The target was a SKP1-like protein from Mesangiospermae.

Target sequence: MSSTRKITLKSSDGETFEIDEVVAMESQTIKHVIEAGCVDDAGIPLLQVTRNILAKVIEYCKKHVEATSSEEKPSEDALNAWDTEFLKVDPYTLMKLTLAANYLNIKNLYDLTCKTIADMMKNKPPEEIRETFNIVNDYTPEEEAEVRQEHYQAFQWL

Starting minibinder sequence: NKEEKKELAEQAEWIFEVLFILVFQLGLSKSERKKVKLEIKKKFKKYIKKLAKAYKKGDEDEFADVLIEVLKGAFEVIPELQKKRLKRNR

Structure prediction before any mutation:
């Protein structure tokens, strides 16, 4: 009989998610909690992951658990295409997913999000990166000059 | 030469500035960002040296690999910095 044990996760903002244990096991952090027997009726609280981010993390984990099922597993290219589409999100969500993947020790998601961020930054000047990531430059010209001097001094050894 | 070294330092500067903005700019004032930025510069100095070397060589694959290392290091520090900030604000 196949296991259908359910694990309850609770986001930092109080939403509960009930998922299959095999999906939860994609997180090494959650896996260790389950294996230690530290799961009670309230579920596993995830104090650093909000509901919207947790929902996205669960979606990723479900897809990748399904992909390792042998009967209708997608090709490697099809799964890579799904991953690419999955990460077409606003940059703030991408950064929060990276933090969540690190917090939950989901190595493949963490590597993927870091690579996606690095690819977005490649060959771009700072102003274009600020625009891409929706970052407001709130320094005065004088403050900006001071920061540049500090950065230049820190890197003179190059 | 002097000009090449200056250009390399400017490239290293923008990488660090963007990393700081992306991963450490959660609810911090300008003065707090300046203080934390200086502390983090010391921690990430060796990574920025690696980035500058890869940039000088023109090796895009090495540059991306080192940048991923820097991002991972930065994202690992955020929970610690947020925890310390919350204690200070109590």
């Amino acid at each position: 009989m196949s296991s259908t044990r359910k694990i309850t996760l609770k986001s930092s903002d109080g939403e509960t998610f009930e998922i299959d244990e095999v999906v939860a096991m994609e997180s090494q952090t959650i896996k260790h909690v389950i294996e230690a027997g530290c799961v009670d009726d309230a579920g596993i609280p995830l104090l650093q992951v909000t509901r919207n981010i947790l929902a996205k993390v669960i979606e990723y984990c479900k897809k990748h658990v399904e992909a390792t099922s042998s009967e209708e597993k997608p090709s490697e290219d099809a799964l890579n295409a799904w991953d690419t589409e999955f990460l077409k999100v606003d940059p703030y969500t991408l950064m929060k997913l990276t933090l969540a993947a690190n917090y939950l020790n989901i190595k493949n998601l963490y590597d993927l999000t870091c690579k996606t961020i690095a690819d977005m930054m490649k060959n771009k000047p700072p102003e274009e990166i600020r625009e891409t990531f929706n970052i407001v430059n709130d320094y005065t010209p004088e403050e900006e000059a001071e920061v540049r001097q500090e950065h230049y001094q820190a890197f003179q050894w190059l | 030469n002097k000009e090449e070294k200056k250009e390399l330092a400017e490239q290293a500067e923008w990488i660090f500035e963007v990393l700081f903005i992306l991963v450490f700019q959660l609810g911090l004032s300008k003065s707090e960002r300046k203080k934390v930025k200086l502390e983090i510069k010391k921690k990430f100095k060796k990574y920025i040296k690696k980035l500058a070397k890869a940039y000088k060589k023109g090796d895009e694959d090495e540059f991306a690999d080192v940048l991923i290392e820097v991002l991972k290091g930065a994202f690992e520090v955020i929970p610690e910095l947020q925890k310390k900030r919350l204690k200070r604000n109590r």

All structures were modelled, and every binding outcome is a prediction drawn from those models rather than a measurement.

Predicted binding deteriorated after Lys45Arg+Leu71Ser, and the starting design remained the template. Binder Lys45, in helix 2, had rested against target Trp157, and Leu71, in helix 3, against target Ile117 and Ala118. The mutant could not be placed reliably on the target. A small polar serine would suit that hydrophobic patch poorly, although neither substitution was tested alone.

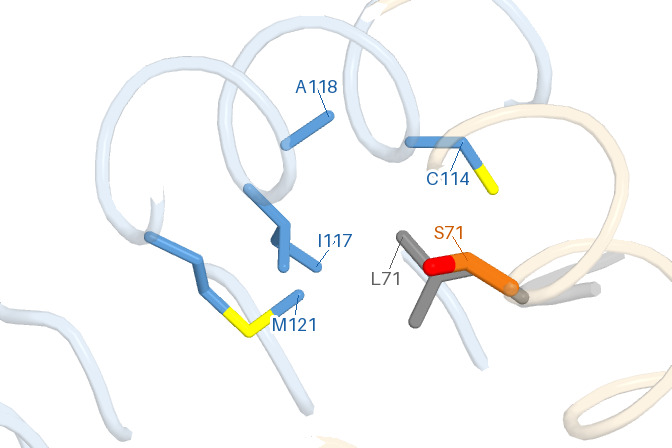
Leu71Ser is shown with target Cys114, Ile117, Ala118 and Met121, with the old side chain gray, the new one orange and target residues blue. Only one of the repeated predictions is pictured each time, with dashes for its possible hydrogen bonds; the discussion ignores those that don't recur across predictions.

Lys37Arg+Pro79Gln was predicted to be beneficial for binding, and this mutant became the template. In helix 2, Lys37 had only grazed target Tyr139, Val147 and His151, whereas arginine packed against Val147 and formed a salt bridge with target Glu150. In helix 3, Pro79 had scarcely reached target Gln48, whereas glutamine lay against target Tyr103. Binder Lys41 also gained a hydrogen bond to the Glu150 backbone, and binder Leu86 met Gln48. The reach of arginine and the removal of a helix-disrupting proline could both have contributed.

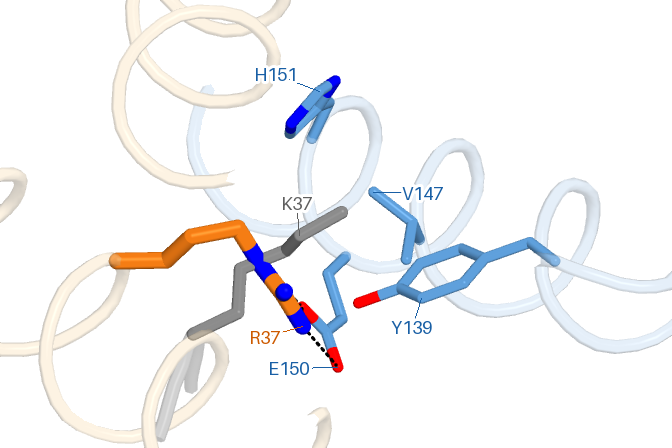
Lys37Arg is shown with target Tyr139, Val147, Glu150 and His151.

The Lys41Arg mutant was expected to bind about as tightly as the template and was not adopted. This helix 2 position stayed against target Ala154 but exchanged its hydrogen bond to the backbone of target Glu150 for packing and a salt bridge with the same residue. The trade appeared to be even, perhaps because binder Arg37 already paired with that carboxylate.

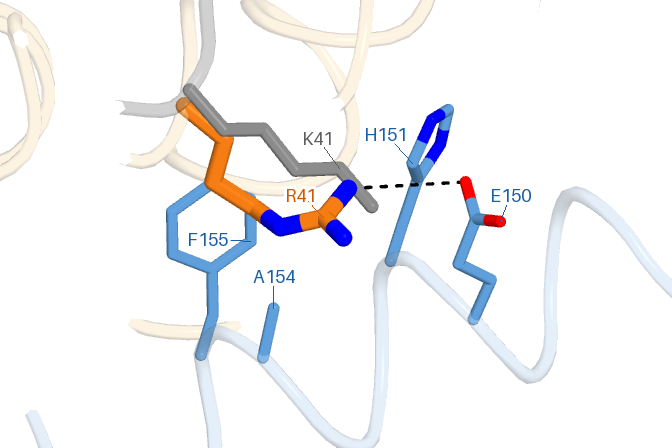
Lys41Arg is shown with target Glu150, His151, Ala154 and Phe155.

After Ile21Asn+Lys45Val, modelled binding improved, and both substitutions were carried forward. In helix 1, Asn21 packed against target Ile135 much as isoleucine had. In helix 2, Val45 kept the lysine's contact with target Trp157 and added target Phe155, while binder Lys49 also came to lie against Trp157. A compact hydrophobic side chain plausibly suited these aromatic rings, but its effect was not separated from that of Asn21.

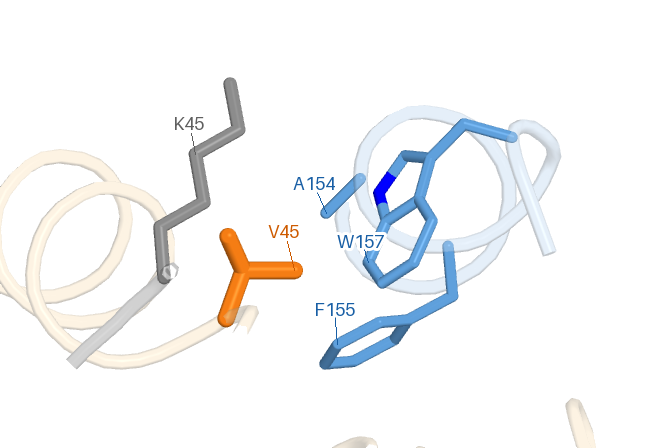
Lys45Val is shown with target Ala154, Phe155 and Trp157.

In predicted binding, Leu19Phe+Gln25Asp was a step backward from the template. Both positions lay in helix 1. Leu19 had packed against target Met121, but phenylalanine found no stable partner. Gln25 had hydrogen-bonded to the backbone of target Val136, whereas the shorter aspartate, which has no side-chain donor, lay against target Tyr92. Binder Leu26 also lost target Tyr92 and Met95. New contacts elsewhere, including a salt bridge from binder Glu13 to target Arg148, apparently did not compensate.

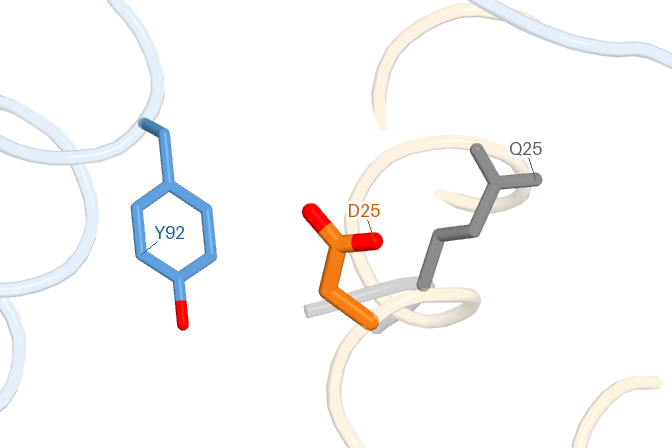
Gln25Asp is shown with target Tyr92, with the old binder laid onto the new pose.

With Leu22Glu+Arg37Tyr, the binder was predicted to hold the target far more loosely. Leu22, in helix 1, had sat among target Met95, Met121, Phe133 and Ile135. Glutamate retained only Ile135 from this group and formed a salt bridge with target Arg130 instead. Tyr37 stayed against target Val147 but lost the arginine's hydrogen bond to target Tyr139 and salt bridge with target Glu150. The new ion pair probably could not repay the combined loss of hydrophobic packing and polar bonds.

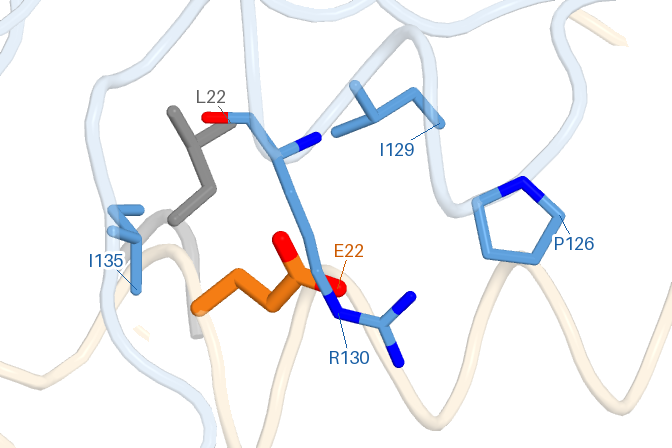
Leu22Glu is shown with target Pro126, Ile129, Arg130 and Ile135, with the old binder laid onto the new pose.

Computed binding also deteriorated after Leu22Tyr alone. Tyrosine still touched target Met95, Phe133 and Ile135 but no longer reached target Met121, and binder Lys72 lost its packing against target Asp111. The pocket seemed to fit a branched aliphatic side chain better than a larger, flat ring with a hydroxyl group.

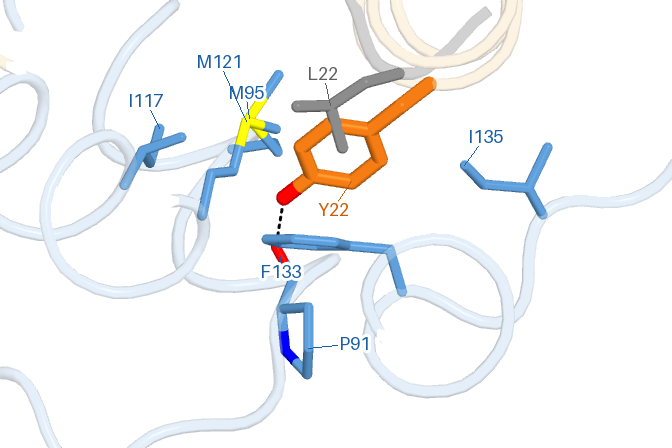
Leu22Tyr is shown with target Pro91, Met95, Ile117, Met121, Phe133 and Ile135.

Arg37Val was predicted to be harmful to binding. Arginine had hydrogen-bonded to target Tyr139, packed against target Val147 and paired with target Glu150, whereas valine merely brushed Glu150. Binder Lys41 gained packing against Glu150, and binder Lys72 lost packing against target Asp111. This single substitution suggested that position 37 needed length and positive charge to engage the target.

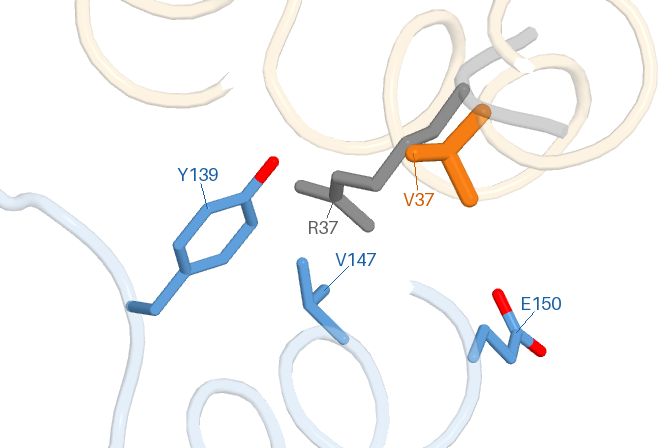
Arg37Val is shown with target Tyr139, Val147 and Glu150.

The Glu60Asp mutant was expected to bind about as well as the template, which was retained. Both acidic side chains, near the start of helix 3, rested against target Asn123. Shortening the side chain while keeping its charge apparently mattered little beside this target loop.

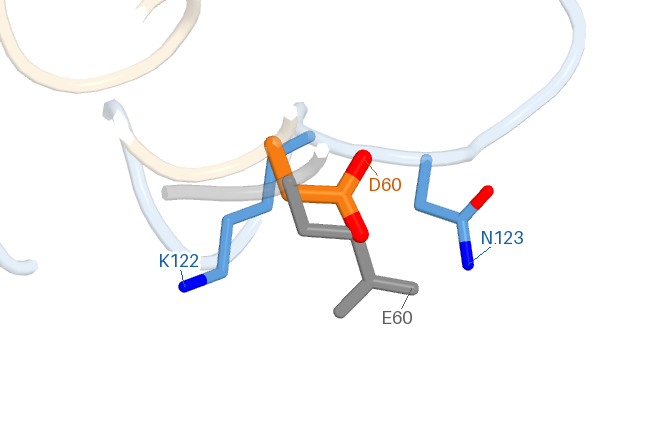
Glu60Asp is shown with target Lys122 and Asn123.

After Phe75Glu+Gln79Glu, predicted binding was sharply reduced. In helix 3, Phe75 had occupied a largely hydrophobic site formed by target Met95, Thr98, Leu99, Tyr110 and Ile117, and Gln79 had lain against target Asn102 and Tyr103. No dependable pose emerged for the mutant. Burying a carboxylate in place of the phenyl ring would probably be costly, although the added charge at position 79 may have shared the responsibility.

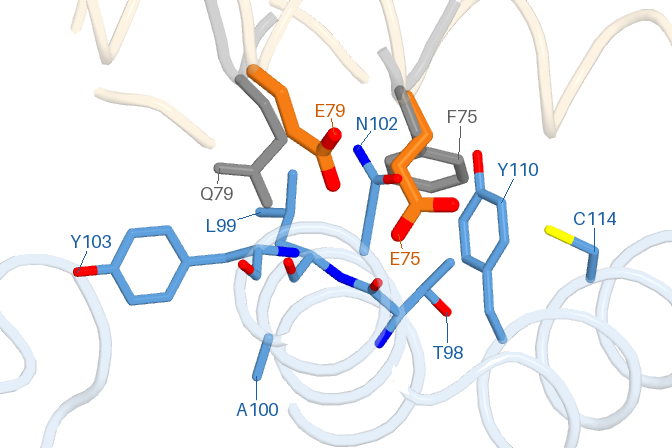
Phe75Glu+Gln79Glu is shown with target Thr98, Leu99, Ala100, Asn102, Tyr103, Tyr110 and Cys114, with the mutant laid onto the earlier design's pose.

In modelled binding, Lys72Val+Glu76Tyr was a large step backward. Although close to the like charge of target Lys107, binder Lys72 in helix 3 had formed a salt bridge with target Asp111, made a backbone hydrogen bond with target Tyr110, and packed against both and against target Cys114. Glu76, a turn further on, had made only glancing contact with target Asn102 and Tyr110. The mutant's placement was uncertain, so its contacts could not be assigned. Valine could not have kept the salt bridge, and a bulky tyrosine may have added crowding.

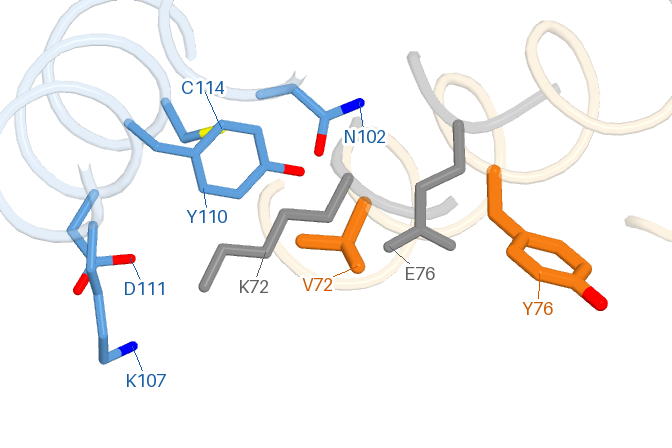
Lys72Val+Glu76Tyr is shown with target Asn102, Lys107, Tyr110, Asp111 and Cys114.

With Lys5Glu+Arg37Asn, the binder was predicted to hold the target more loosely. Lys5, early in helix 1, had packed against the target's terminal Leu158, which glutamate hardly reached. Asn37 preserved the hydrogen bond to target Tyr139 but lost target Val147 and the salt bridge with target Glu150, and binder Lys41 left target Ala154. The result was consistent with a need for more than hydrogen bonding at position 37, though Glu5 may also have contributed.

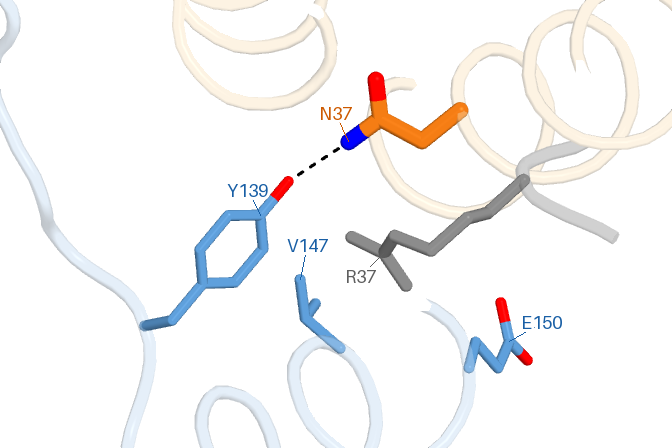
Arg37Asn is shown with target Tyr139, Val147 and Glu150.

Predicted binding deteriorated after Leu22Thr+Arg33Asn. Threonine kept only target Met95 from the leucine's pocket, losing Met121, Phe133 and Ile135. In helix 2, Arg33 had formed a salt bridge with target Asp138, whereas asparagine made no lasting contact. Binder Val45 also lost target Phe155, and binder Ile68 lost target Ala118. Both new side chains were probably too short for their sites, and their separate costs were unresolved.

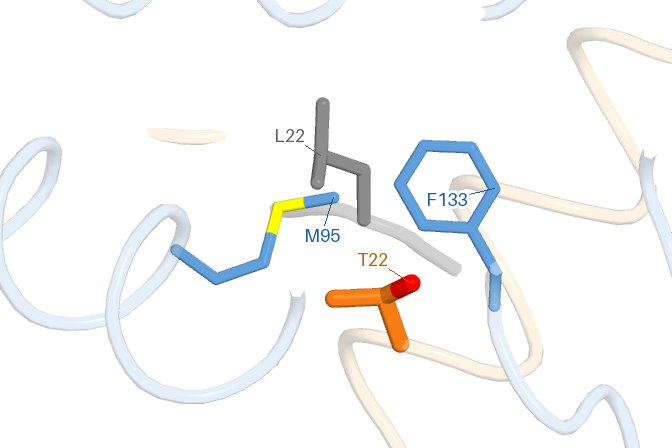
Leu22Thr is shown with target Met95 and Phe133, with the old binder laid onto the new pose.

Lys72Ser was predicted to be very harmful to binding. Serine lost the lysine's interactions with target Tyr110, Asp111 and Cys114 and only skimmed target Leu99 as the binder shifted. Binder Glu60, Phe63 and Leu67 came away from target Asn123, Lys122 and Met121, respectively, while helix 2 gained contacts near the target's C-terminus. Because this substitution was made alone, it suggested that the long, charged lysine helped to fix the position of helix 3.

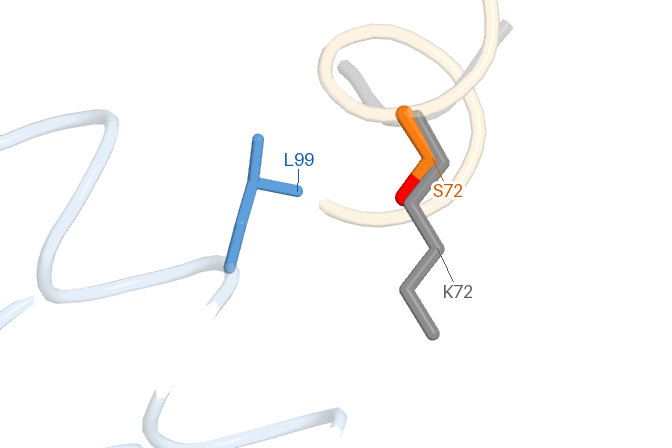
Lys72Ser is shown with target Leu99, with the old binder laid onto the new pose.

The Leu26Met+Phe75Tyr mutant was expected to bind more weakly than the template. In helix 1, Met26 kept the leucine's contacts with target Tyr92 and Met95 and added target Lys96. Tyr75 retained target Thr98, Leu99 and Tyr110 and gained a backbone hydrogen bond with target Asn102, but lost Met95 and Ile117. The hydroxyl group may have kept the ring from the most hydrophobic part of its site, although an effect of Met26 could not be excluded.

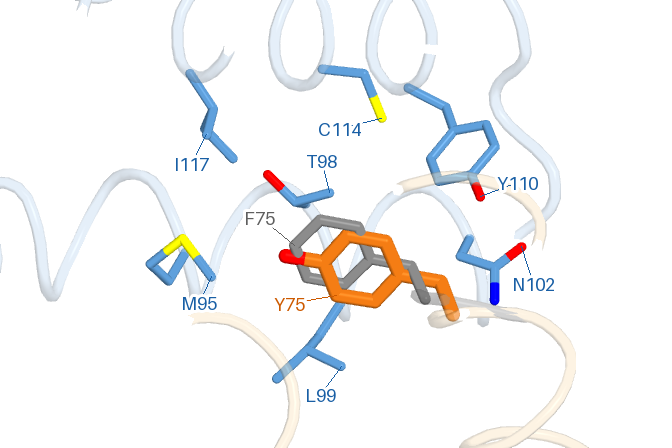
Phe75Tyr is shown with target Met95, Thr98, Leu99, Asn102, Tyr110, Cys114 and Ile117.

After Lys30Phe+Lys72His, computed binding was reduced. In helix 2, Lys30 had hydrogen-bonded to the backbone of target Asp138 and formed a salt bridge with target Glu143, whereas phenylalanine only packed against Glu143 and target Tyr139. His72 preserved the interactions with target Tyr110 and Cys114 but replaced the salt bridge to target Asp111 with a hydrogen bond. Each substitution thus removed a charge pair. The partial mimicry of lysine by histidine may explain why the decline was milder than with serine.

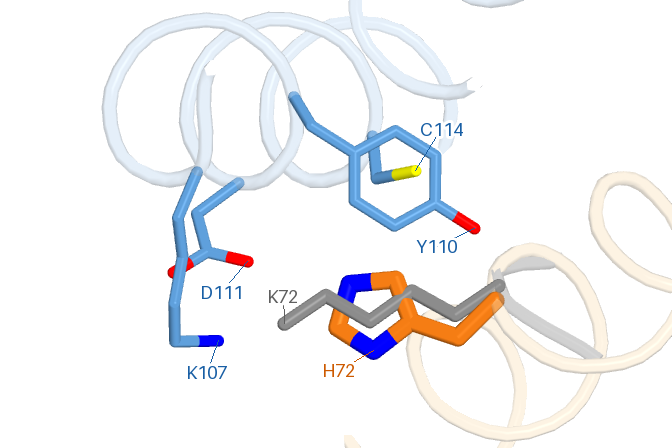
Lys72His is shown with target Lys107, Tyr110, Asp111 and Cys114.

In predicted binding, Leu8Arg+Leu86Met fell behind the template. Neither leucine nor arginine at position 8, in helix 1, touched the target consistently. Near the end of helix 3, Met86 lay against target Leu47, whereas Leu86 had met target Gln48, and binder Phe75 gained target Cys114. These small changes in contact did not explain the decline.

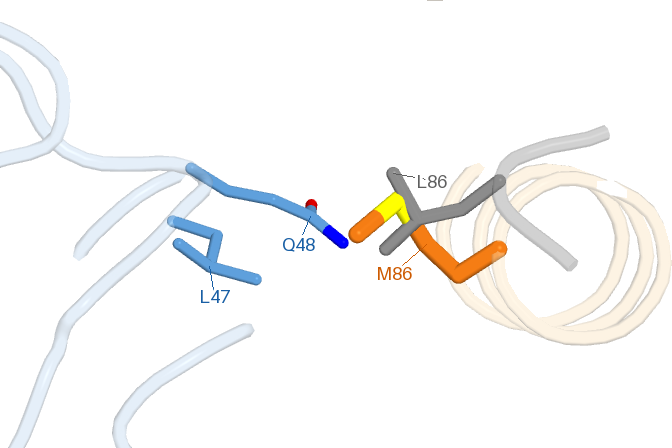
Leu86Met is shown with target Leu47 and Gln48, with the old binder laid onto the new pose.

With Val18Leu, the binder was predicted to hold the target more tightly, and the substitution was kept. In helix 1, Val18 had packed against target Ile129 and Arg130. Leucine retained both and extended to target Met121 and Ile135, which also contacted binder Leu22. Binder Lys5 gained target Trp157, and binder Glu17 gained a hydrogen bond to target His151. The longer side chain probably filled spare room in the hydrophobic cluster.

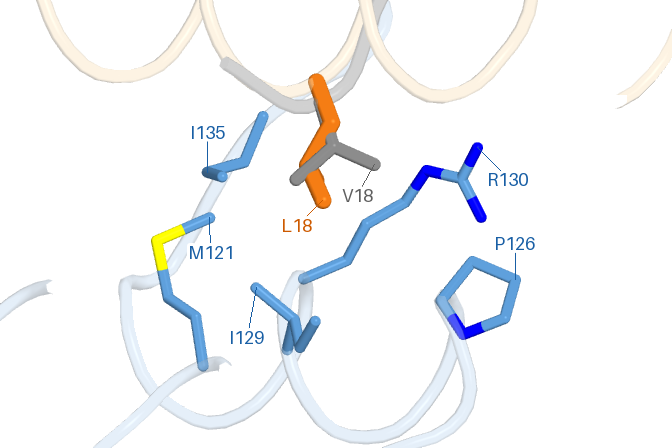
Val18Leu is shown with target Met121, Pro126, Ile129, Arg130 and Ile135.

The best design overall carried Val18Leu+Ile21Asn+Lys37Arg+Lys45Val+Pro79Gln. Its interface was modelled with confidence, and it was predicted to bind far better than the starting design.

Final sequence: NKEEKKELAEQAEWIFELLFNLVFQLGLSKSERKKVRLEIKKKFVKYIKKLAKAYKKGDEDEFADVLIEVLKGAFEVIQELQKKRLKRNR

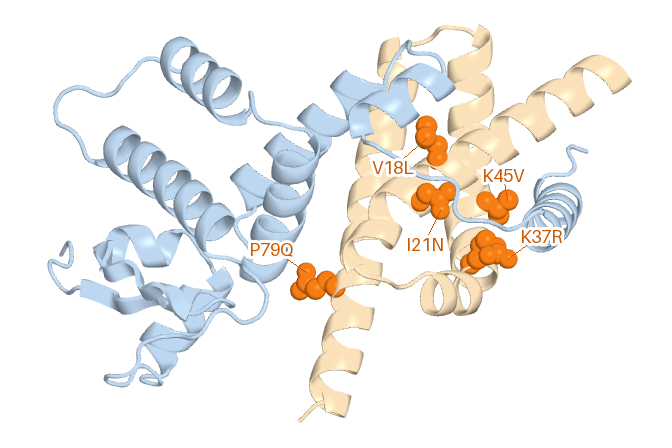
The whole final complex is shown with the target pale blue, the binder pale orange and the side chains that differ from the start as orange spheres.

The predictions favored a hydrophobic core flanked by long, positively charged side chains. Leucines at binder positions 18 and 22 suited the cluster around target Met121 and Ile135, as shown by single substitutions at each. Evidence from paired substitutions also supported Phe75 against target Met95, Leu99 and Ile117, Leu71 against target Ile117 and Ala118, Val45 against target Phe155, and Gln79 against target Tyr103.

Among the charged positions, the clearest preferences were for binder Lys72 opposite target Asp111 and binder Arg37 opposite target Glu150. Binder Lys30 and Arg33, facing target Glu143 and Asp138, appeared worth keeping on weaker evidence, while positions 41 and 60 tolerated substitutions that preserved their charge. The predictions disfavored short or neutral replacements for the salt-bridging residues, and charged, small polar or hydroxyl-bearing aromatic side chains in the hydrophobic core.